Engineer: The target is the RNase III domain of Ribonuclease 3 from Wigglesworthia glossinidia brevipalpis, and the site is a mostly helical surface.

Target sequence: FNKLQKKMGYLFHNNIILKQALTHRSFSSKNNERLEFLGDSILNYIISDALYNNFTNIPEGKLSQMRSYLVRGNTLAEIAREFCLGDYLILGIGEVKTGGKNRDSILSNAMEAIIGGIFLDSN

Starting minibinder, 64 residues: SLKERAGAARLIATYLIVHMFEDLGDTEAALKFLEKLERIAAAEPKKDYEEQKEPFARARRRIV

Analyst: The binder lays helix 1 across the site, with further contacts from helices 2 and 3. Every structure and binding outcome here is a computer prediction, not a measurement.

Engineer: What's the likely effect of Pro55Tyr, in the binder's helix 3?

Analyst: Likely no real change in binding. Proline rests against target Lys7, whereas tyrosine meets target Phe83 and hydrogen-bonds to the Glu82 backbone. The trade appears even, and the start remains the running best.

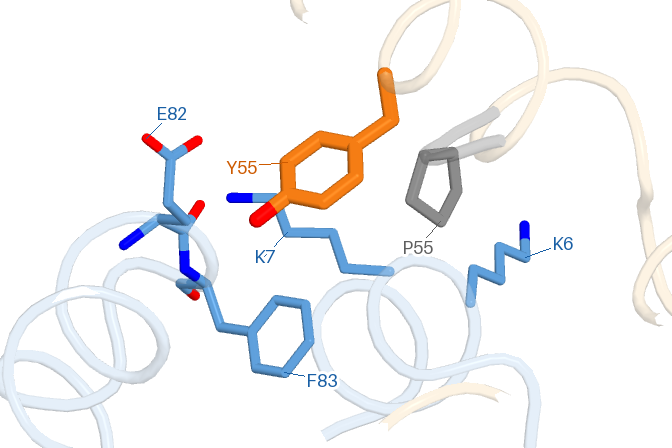
Pro55Tyr near target Lys7, Glu82 and Phe83, with the old side chain gray, the new one orange and target residues blue. Throughout, dashed lines are the polar contacts of just the one model drawn; the description keeps to bonds found in a majority of the models.

Engineer: Does Phe33Leu/Pro55Glu leave binding unchanged?

Analyst: No, predicted binding goes down, and the variant cannot be placed reliably. Shrinking the helix 2 ring that covers target Asn54 and Phe55 may cost packing, but either mutation could be responsible.

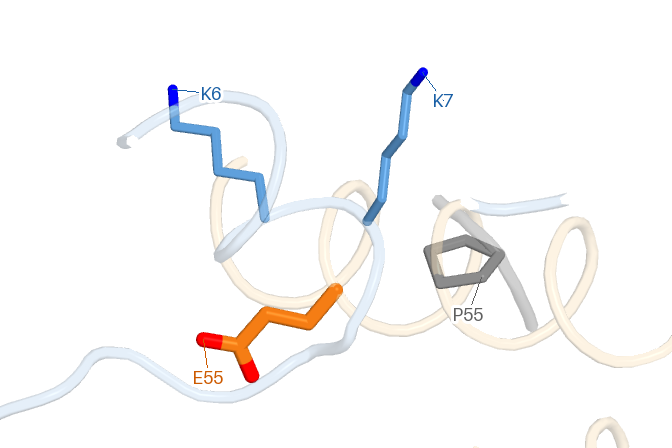
Pro55Glu overlaid on the earlier pose, beside target Lys6 and Lys7.

Engineer: Is Tyr15Ser/Leu16Gln, in helix 1, an upgrade or a downgrade?

Analyst: A predicted downgrade, with no dependable pose. The original pair covers target Leu76, Ile79 and Phe83, and the tyrosine hydrogen-bonds to Glu82. Polar replacements probably suit this largely greasy patch poorly.

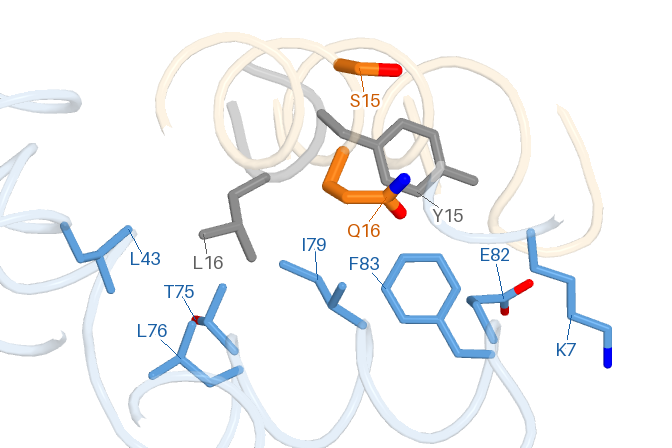
Tyr15Ser/Leu16Gln near target Leu76, Ile79, Glu82 and Phe83.

Engineer: True or false: with Leu2Lys, the binder no longer binds as well as the running best.

Analyst: True, it is predicted to bind less well. Leucine, at the start of helix 1, lies against target Tyr45 and Phe119. Lysine's placement is uncertain, but its charge may be unwelcome there.

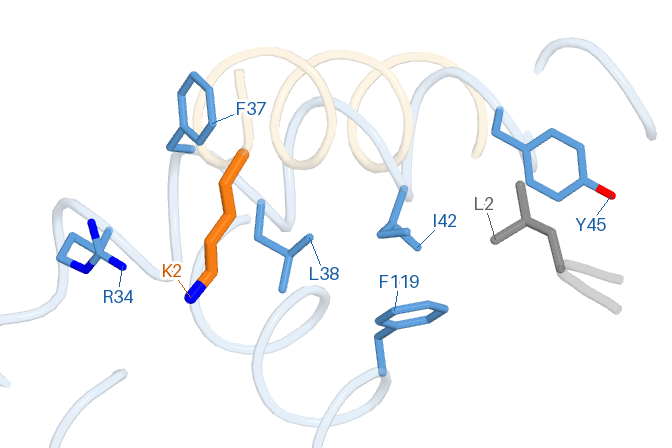
Leu2Lys overlaid on the earlier pose, near target Tyr45 and Phe119.

Engineer: Tag Met20Trp as better, worse or a tie.

Analyst: Worse, by prediction. This helix 1 methionine fits against target Met66, Tyr69 and Leu70. No clear pose emerges for tryptophan, whose rigid rings may not fit where a flexible chain does.

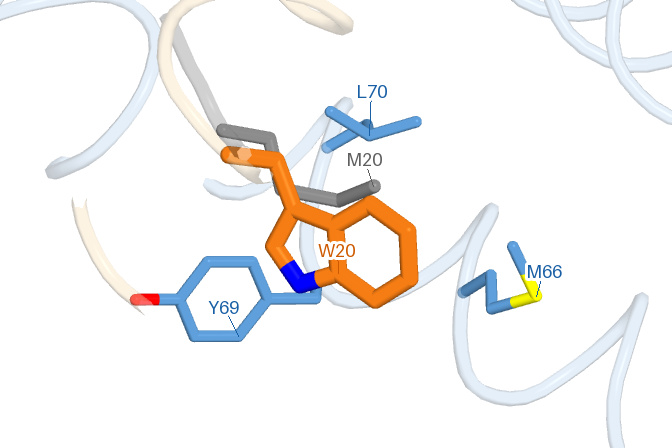
Met20Trp beside target Met66, Tyr69 and Leu70.

Engineer: How does Ile17Trp compare with the running best?

Analyst: It probably underperforms. Isoleucine reaches from helix 1 to target Ile47 and Leu70. Tryptophan may crowd them, though its position is unresolved.

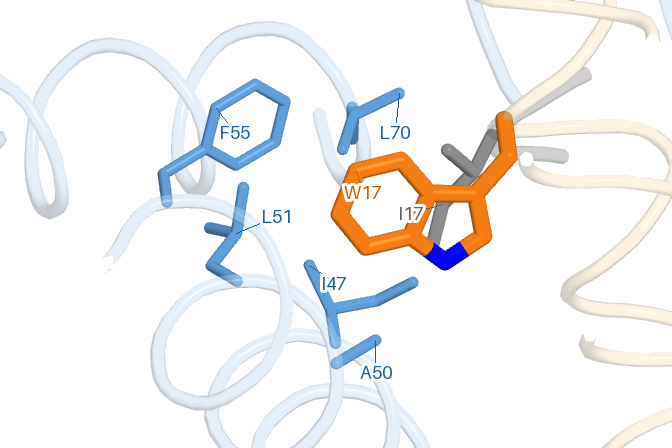
Ile17Trp near target Ile47, Phe55 and Leu70.

Engineer: What should Phe21Ile do?

Analyst: A loss in binding is expected. The helix 1 ring contacts target Phe55 and Met66. A shorter, branched chain may not span them, but there is no trustworthy pose to check.

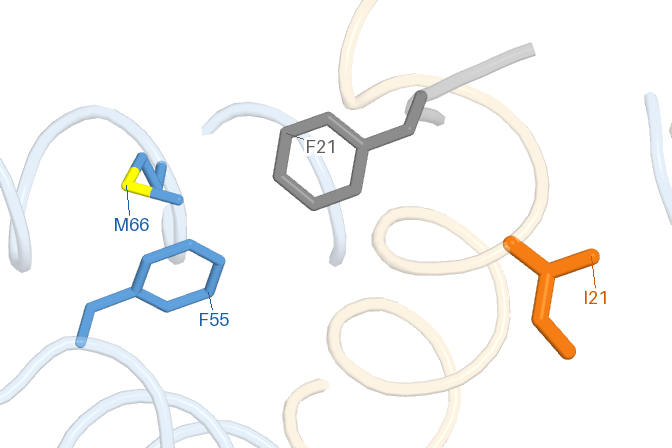
Phe21Ile overlaid on the earlier pose, beside target Phe55 and Met66.

Engineer: Does binding stay the same with Ala9Lys?

Analyst: No, computed binding falls, and the pose becomes uncertain. This helix 1 alanine just grazes target Ile46, Ile115 and Ile118, so lysine would presumably bury a charge among hydrocarbons.

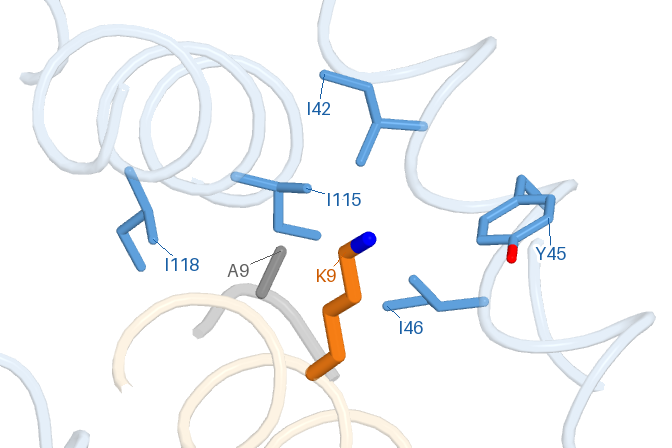
Ala9Lys near target Ile46, Ile115 and Ile118.

Engineer: Upgrade or downgrade for Asp23Tyr, late in helix 1?

Analyst: A modelled downgrade. Aspartate sits near the like charge of target Glu78, so replacing it might seem helpful. The variant has no reliable pose, and the contacts don't explain the loss.

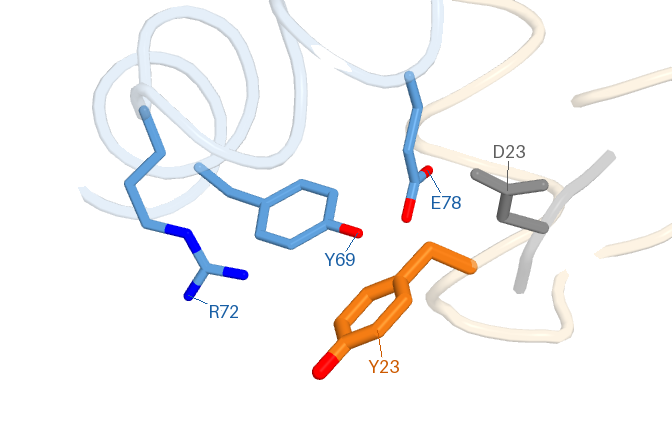
Asp23Tyr near target Tyr69, Arg72 and Glu78.

Engineer: True or false: Pro55Ile binds less well than the running best, still the starting design.

Analyst: False; it is predicted to bind far better and becomes the running best. Isoleucine keeps target Lys7 and adds Phe83, where tyrosine swaps one for the other. Bridging both plausibly explains the gain. Elsewhere, binder His19 gains a hydrogen bond to target Glu82, while binder Arg10 loses its salt bridge to target Asp49.

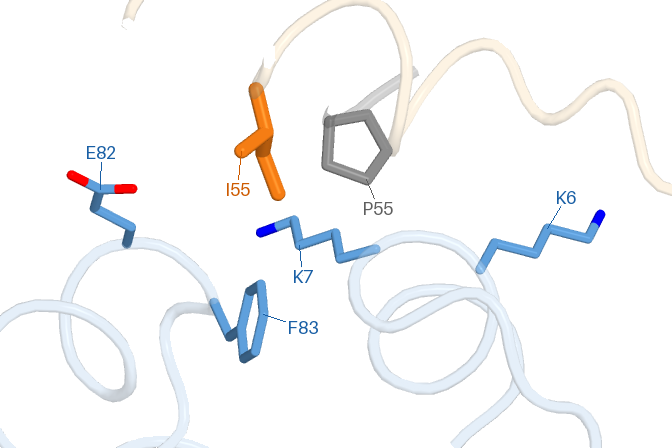
Pro55Ile beside target Lys7, Glu82 and Phe83.

Engineer: Building on that, is Ala13Trp better, worse or a tie?

Analyst: Worse in the prediction. Midway along helix 1, tryptophan keeps target Ile46 and adds Ala50, but binder Ile12 loses target Met111 and binder Leu16 loses target Leu43. The bulk may shift the helix.

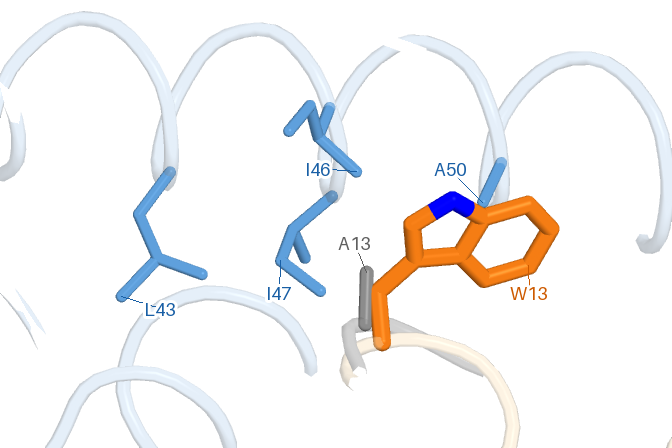
Ala13Trp near target Leu43, Ile46 and Ala50.

Engineer: Evaluate Leu2Ile/Arg62Glu against the running best.

Analyst: It is expected to underperform by a wide margin. Isoleucine keeps target Tyr45 but loses Phe119, and helix 3 loses the arginine's salt bridge to target Glu82. Glutamate could repel that acid, though this step cannot separate the two mutations.

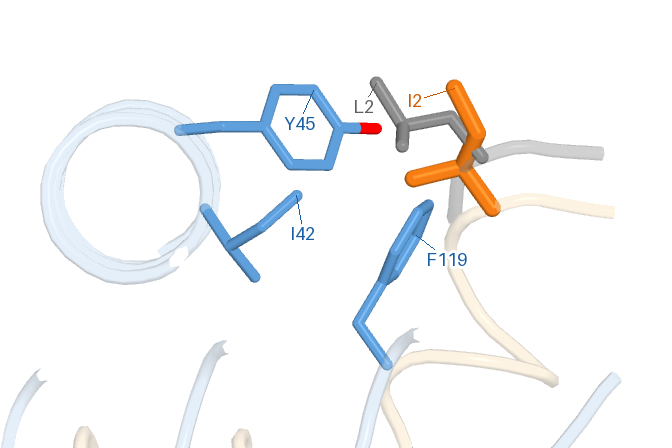
Leu2Ile near target Ile42, Tyr45 and Phe119.

Engineer: What's the likely effect of Ala9Phe?

Analyst: A predicted gain in binding, so it is carried forward. Where alanine hardly reaches, phenylalanine nestles among target Ile42, Ile46, Ile115, Ile118 and Phe119. Filling this hydrophobic pocket apparently outweighs binder Leu2 losing target Tyr45 and Phe119.

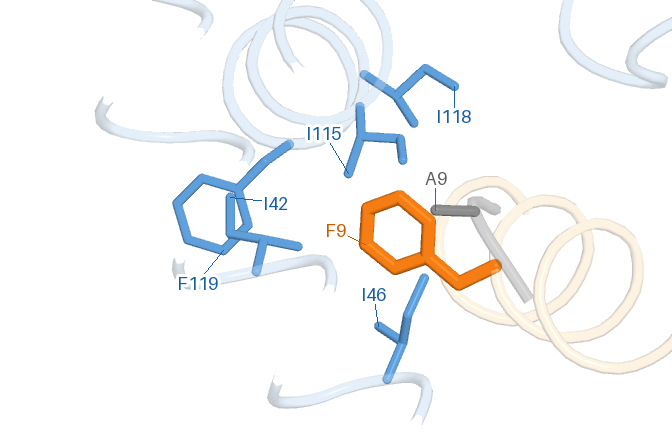
Ala9Phe among target Ile42, Ile46, Ile115, Ile118 and Phe119.

Engineer: Does His19Phe/Met20Leu, in helix 1, leave binding unchanged?

Analyst: No, modelled binding drops. Phenylalanine touches target Glu78 instead of histidine's partner Ile79, while leucine retains methionine's partners. A nonpolar ring beside an acid, or leucine's different shape, could be the cause.

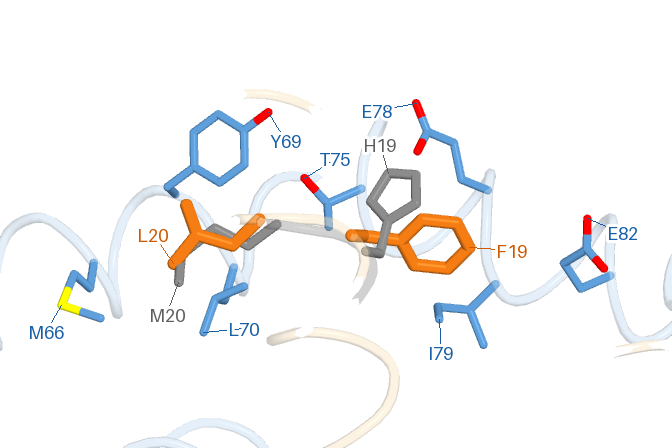
His19Phe/Met20Leu near target Met66, Tyr69, Leu70, Glu78 and Ile79.

Engineer: Is Leu16Tyr/Ile17Phe an upgrade or a downgrade?

Analyst: A computed downgrade, although both rings keep the old contacts. Tyrosine adds target Leu43, Leu70 and Thr75, and phenylalanine adds Ala50, Asn54 and Leu70, while binder Asp23 loses target Tyr69. Crowding or a buried hydroxyl may offset the extra contact.

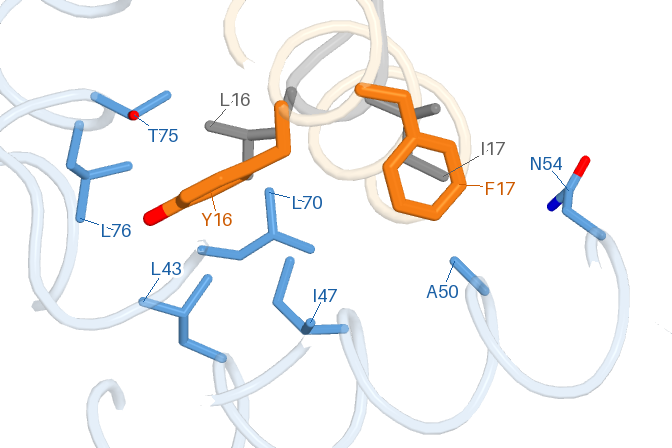
Leu16Tyr/Ile17Phe near target Leu43, Ile47, Ala50, Leu70 and Thr75.

Engineer: True or false: His19Lys weakens binding relative to the running best.

Analyst: False; predicted binding is about equal. Lysine gives up target Ile79 for a salt bridge to Glu78, perhaps an even exchange. Histidine stays.

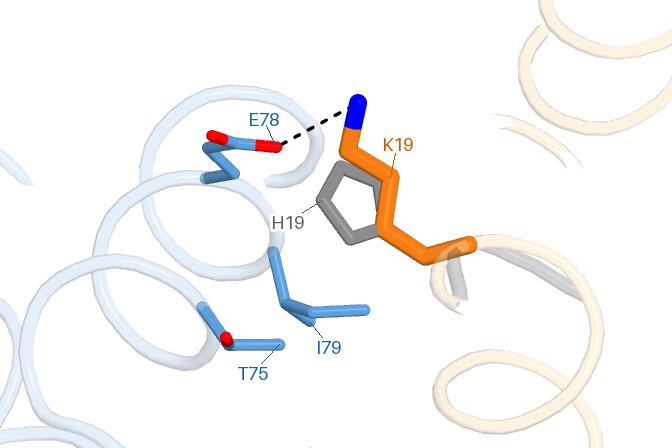
His19Lys beside target Thr75, Glu78 and Ile79.

Engineer: Better, worse or a tie for Asp48Gly/Ala59Ile?

Analyst: Better, as modelled, and both join the running best. Neither original residue holds a steady target contact. Now the loop glycine brushes target Lys6, the helix 3 isoleucine leans on target Glu82, and binder Gln52 hydrogen-bonds to the target's Lys6 backbone. Added packing, loop flexibility or both may help.

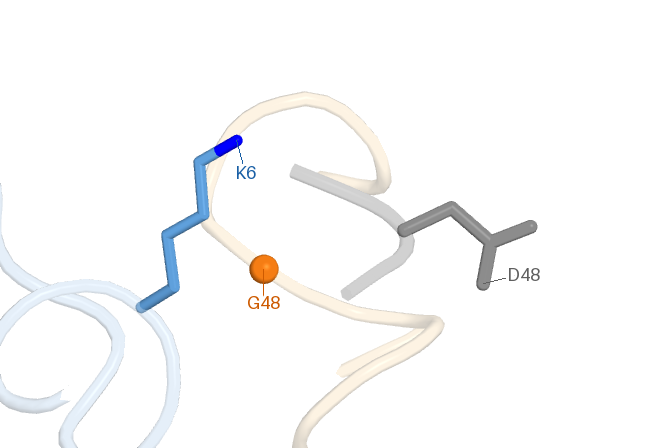
Asp48Gly near target Lys6, with the old binder overlaid on the new pose.

Engineer: How does Lys47Tyr, in the same loop, compare with the running best?

Analyst: It probably matches it, so lysine stays. Lysine touches target Gly9, and tyrosine adds Gln5, Lys6 and Leu11, while binder Glu4 stops resting on target His13. The wider contact brings no evident benefit.

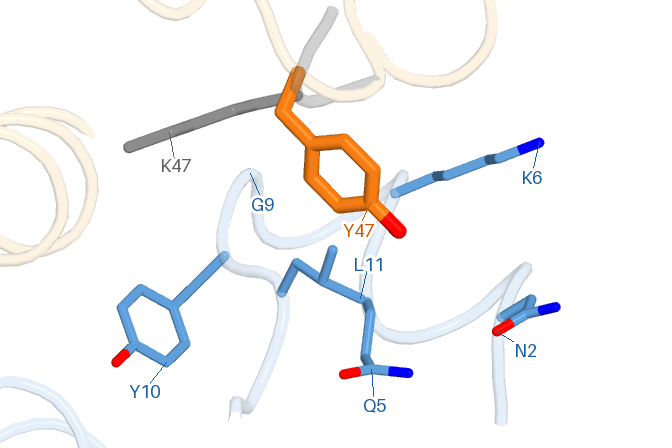
Lys47Tyr near target Gln5, Lys6, Gly9 and Leu11.

Engineer: Which design is best overall?

Analyst: The one carrying Ala9Phe/Asp48Gly/Pro55Ile/Ala59Ile, predicted to bind far better than the start, with a confidently modelled interface.

Its sequence: SLKERAGAFRLIATYLIVHMFEDLGDTEAALKFLEKLERIAAAEPKKGYEEQKEIFARIRRRIV

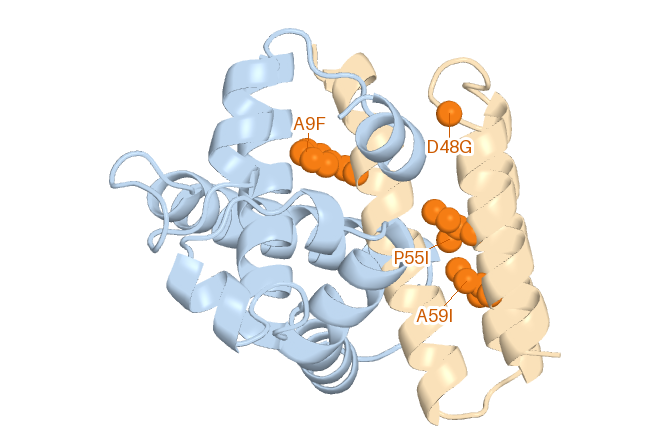
The final complex, with the target pale blue, the binder pale orange and side chains differing from the start as orange spheres.

Engineer: What does this target want from a binder?

Analyst: The predictions favor a hydrophobic helix 1 face with carefully sized side chains. Binder Phe9 fills the isoleucine-rich pocket, Tyr15 and Leu16 cover the patch around target Ile79, and flexible binder Met20 meets target Met66, Tyr69 and Leu70. Binder Ile17, Phe21 and Phe33 gather around target Phe55.

On helix 3, they favor Ile55 bridging target Lys7 and Phe83, with binder Arg58, Ile59 and Arg62 around target Glu82, the arginines forming salt bridges. Binder positions 15, 16, 33, 48, 59 and 62 change only in paired mutations, so their individual importance is less certain.

They disfavor lysine at binder positions 2 and 9, tryptophan at 13, 17 and 20, isoleucine at 21 and tyrosine at 23. Extra bulk appears to pay where the target has hydrophobic room for it, and more contacts alone do not ensure better predicted binding.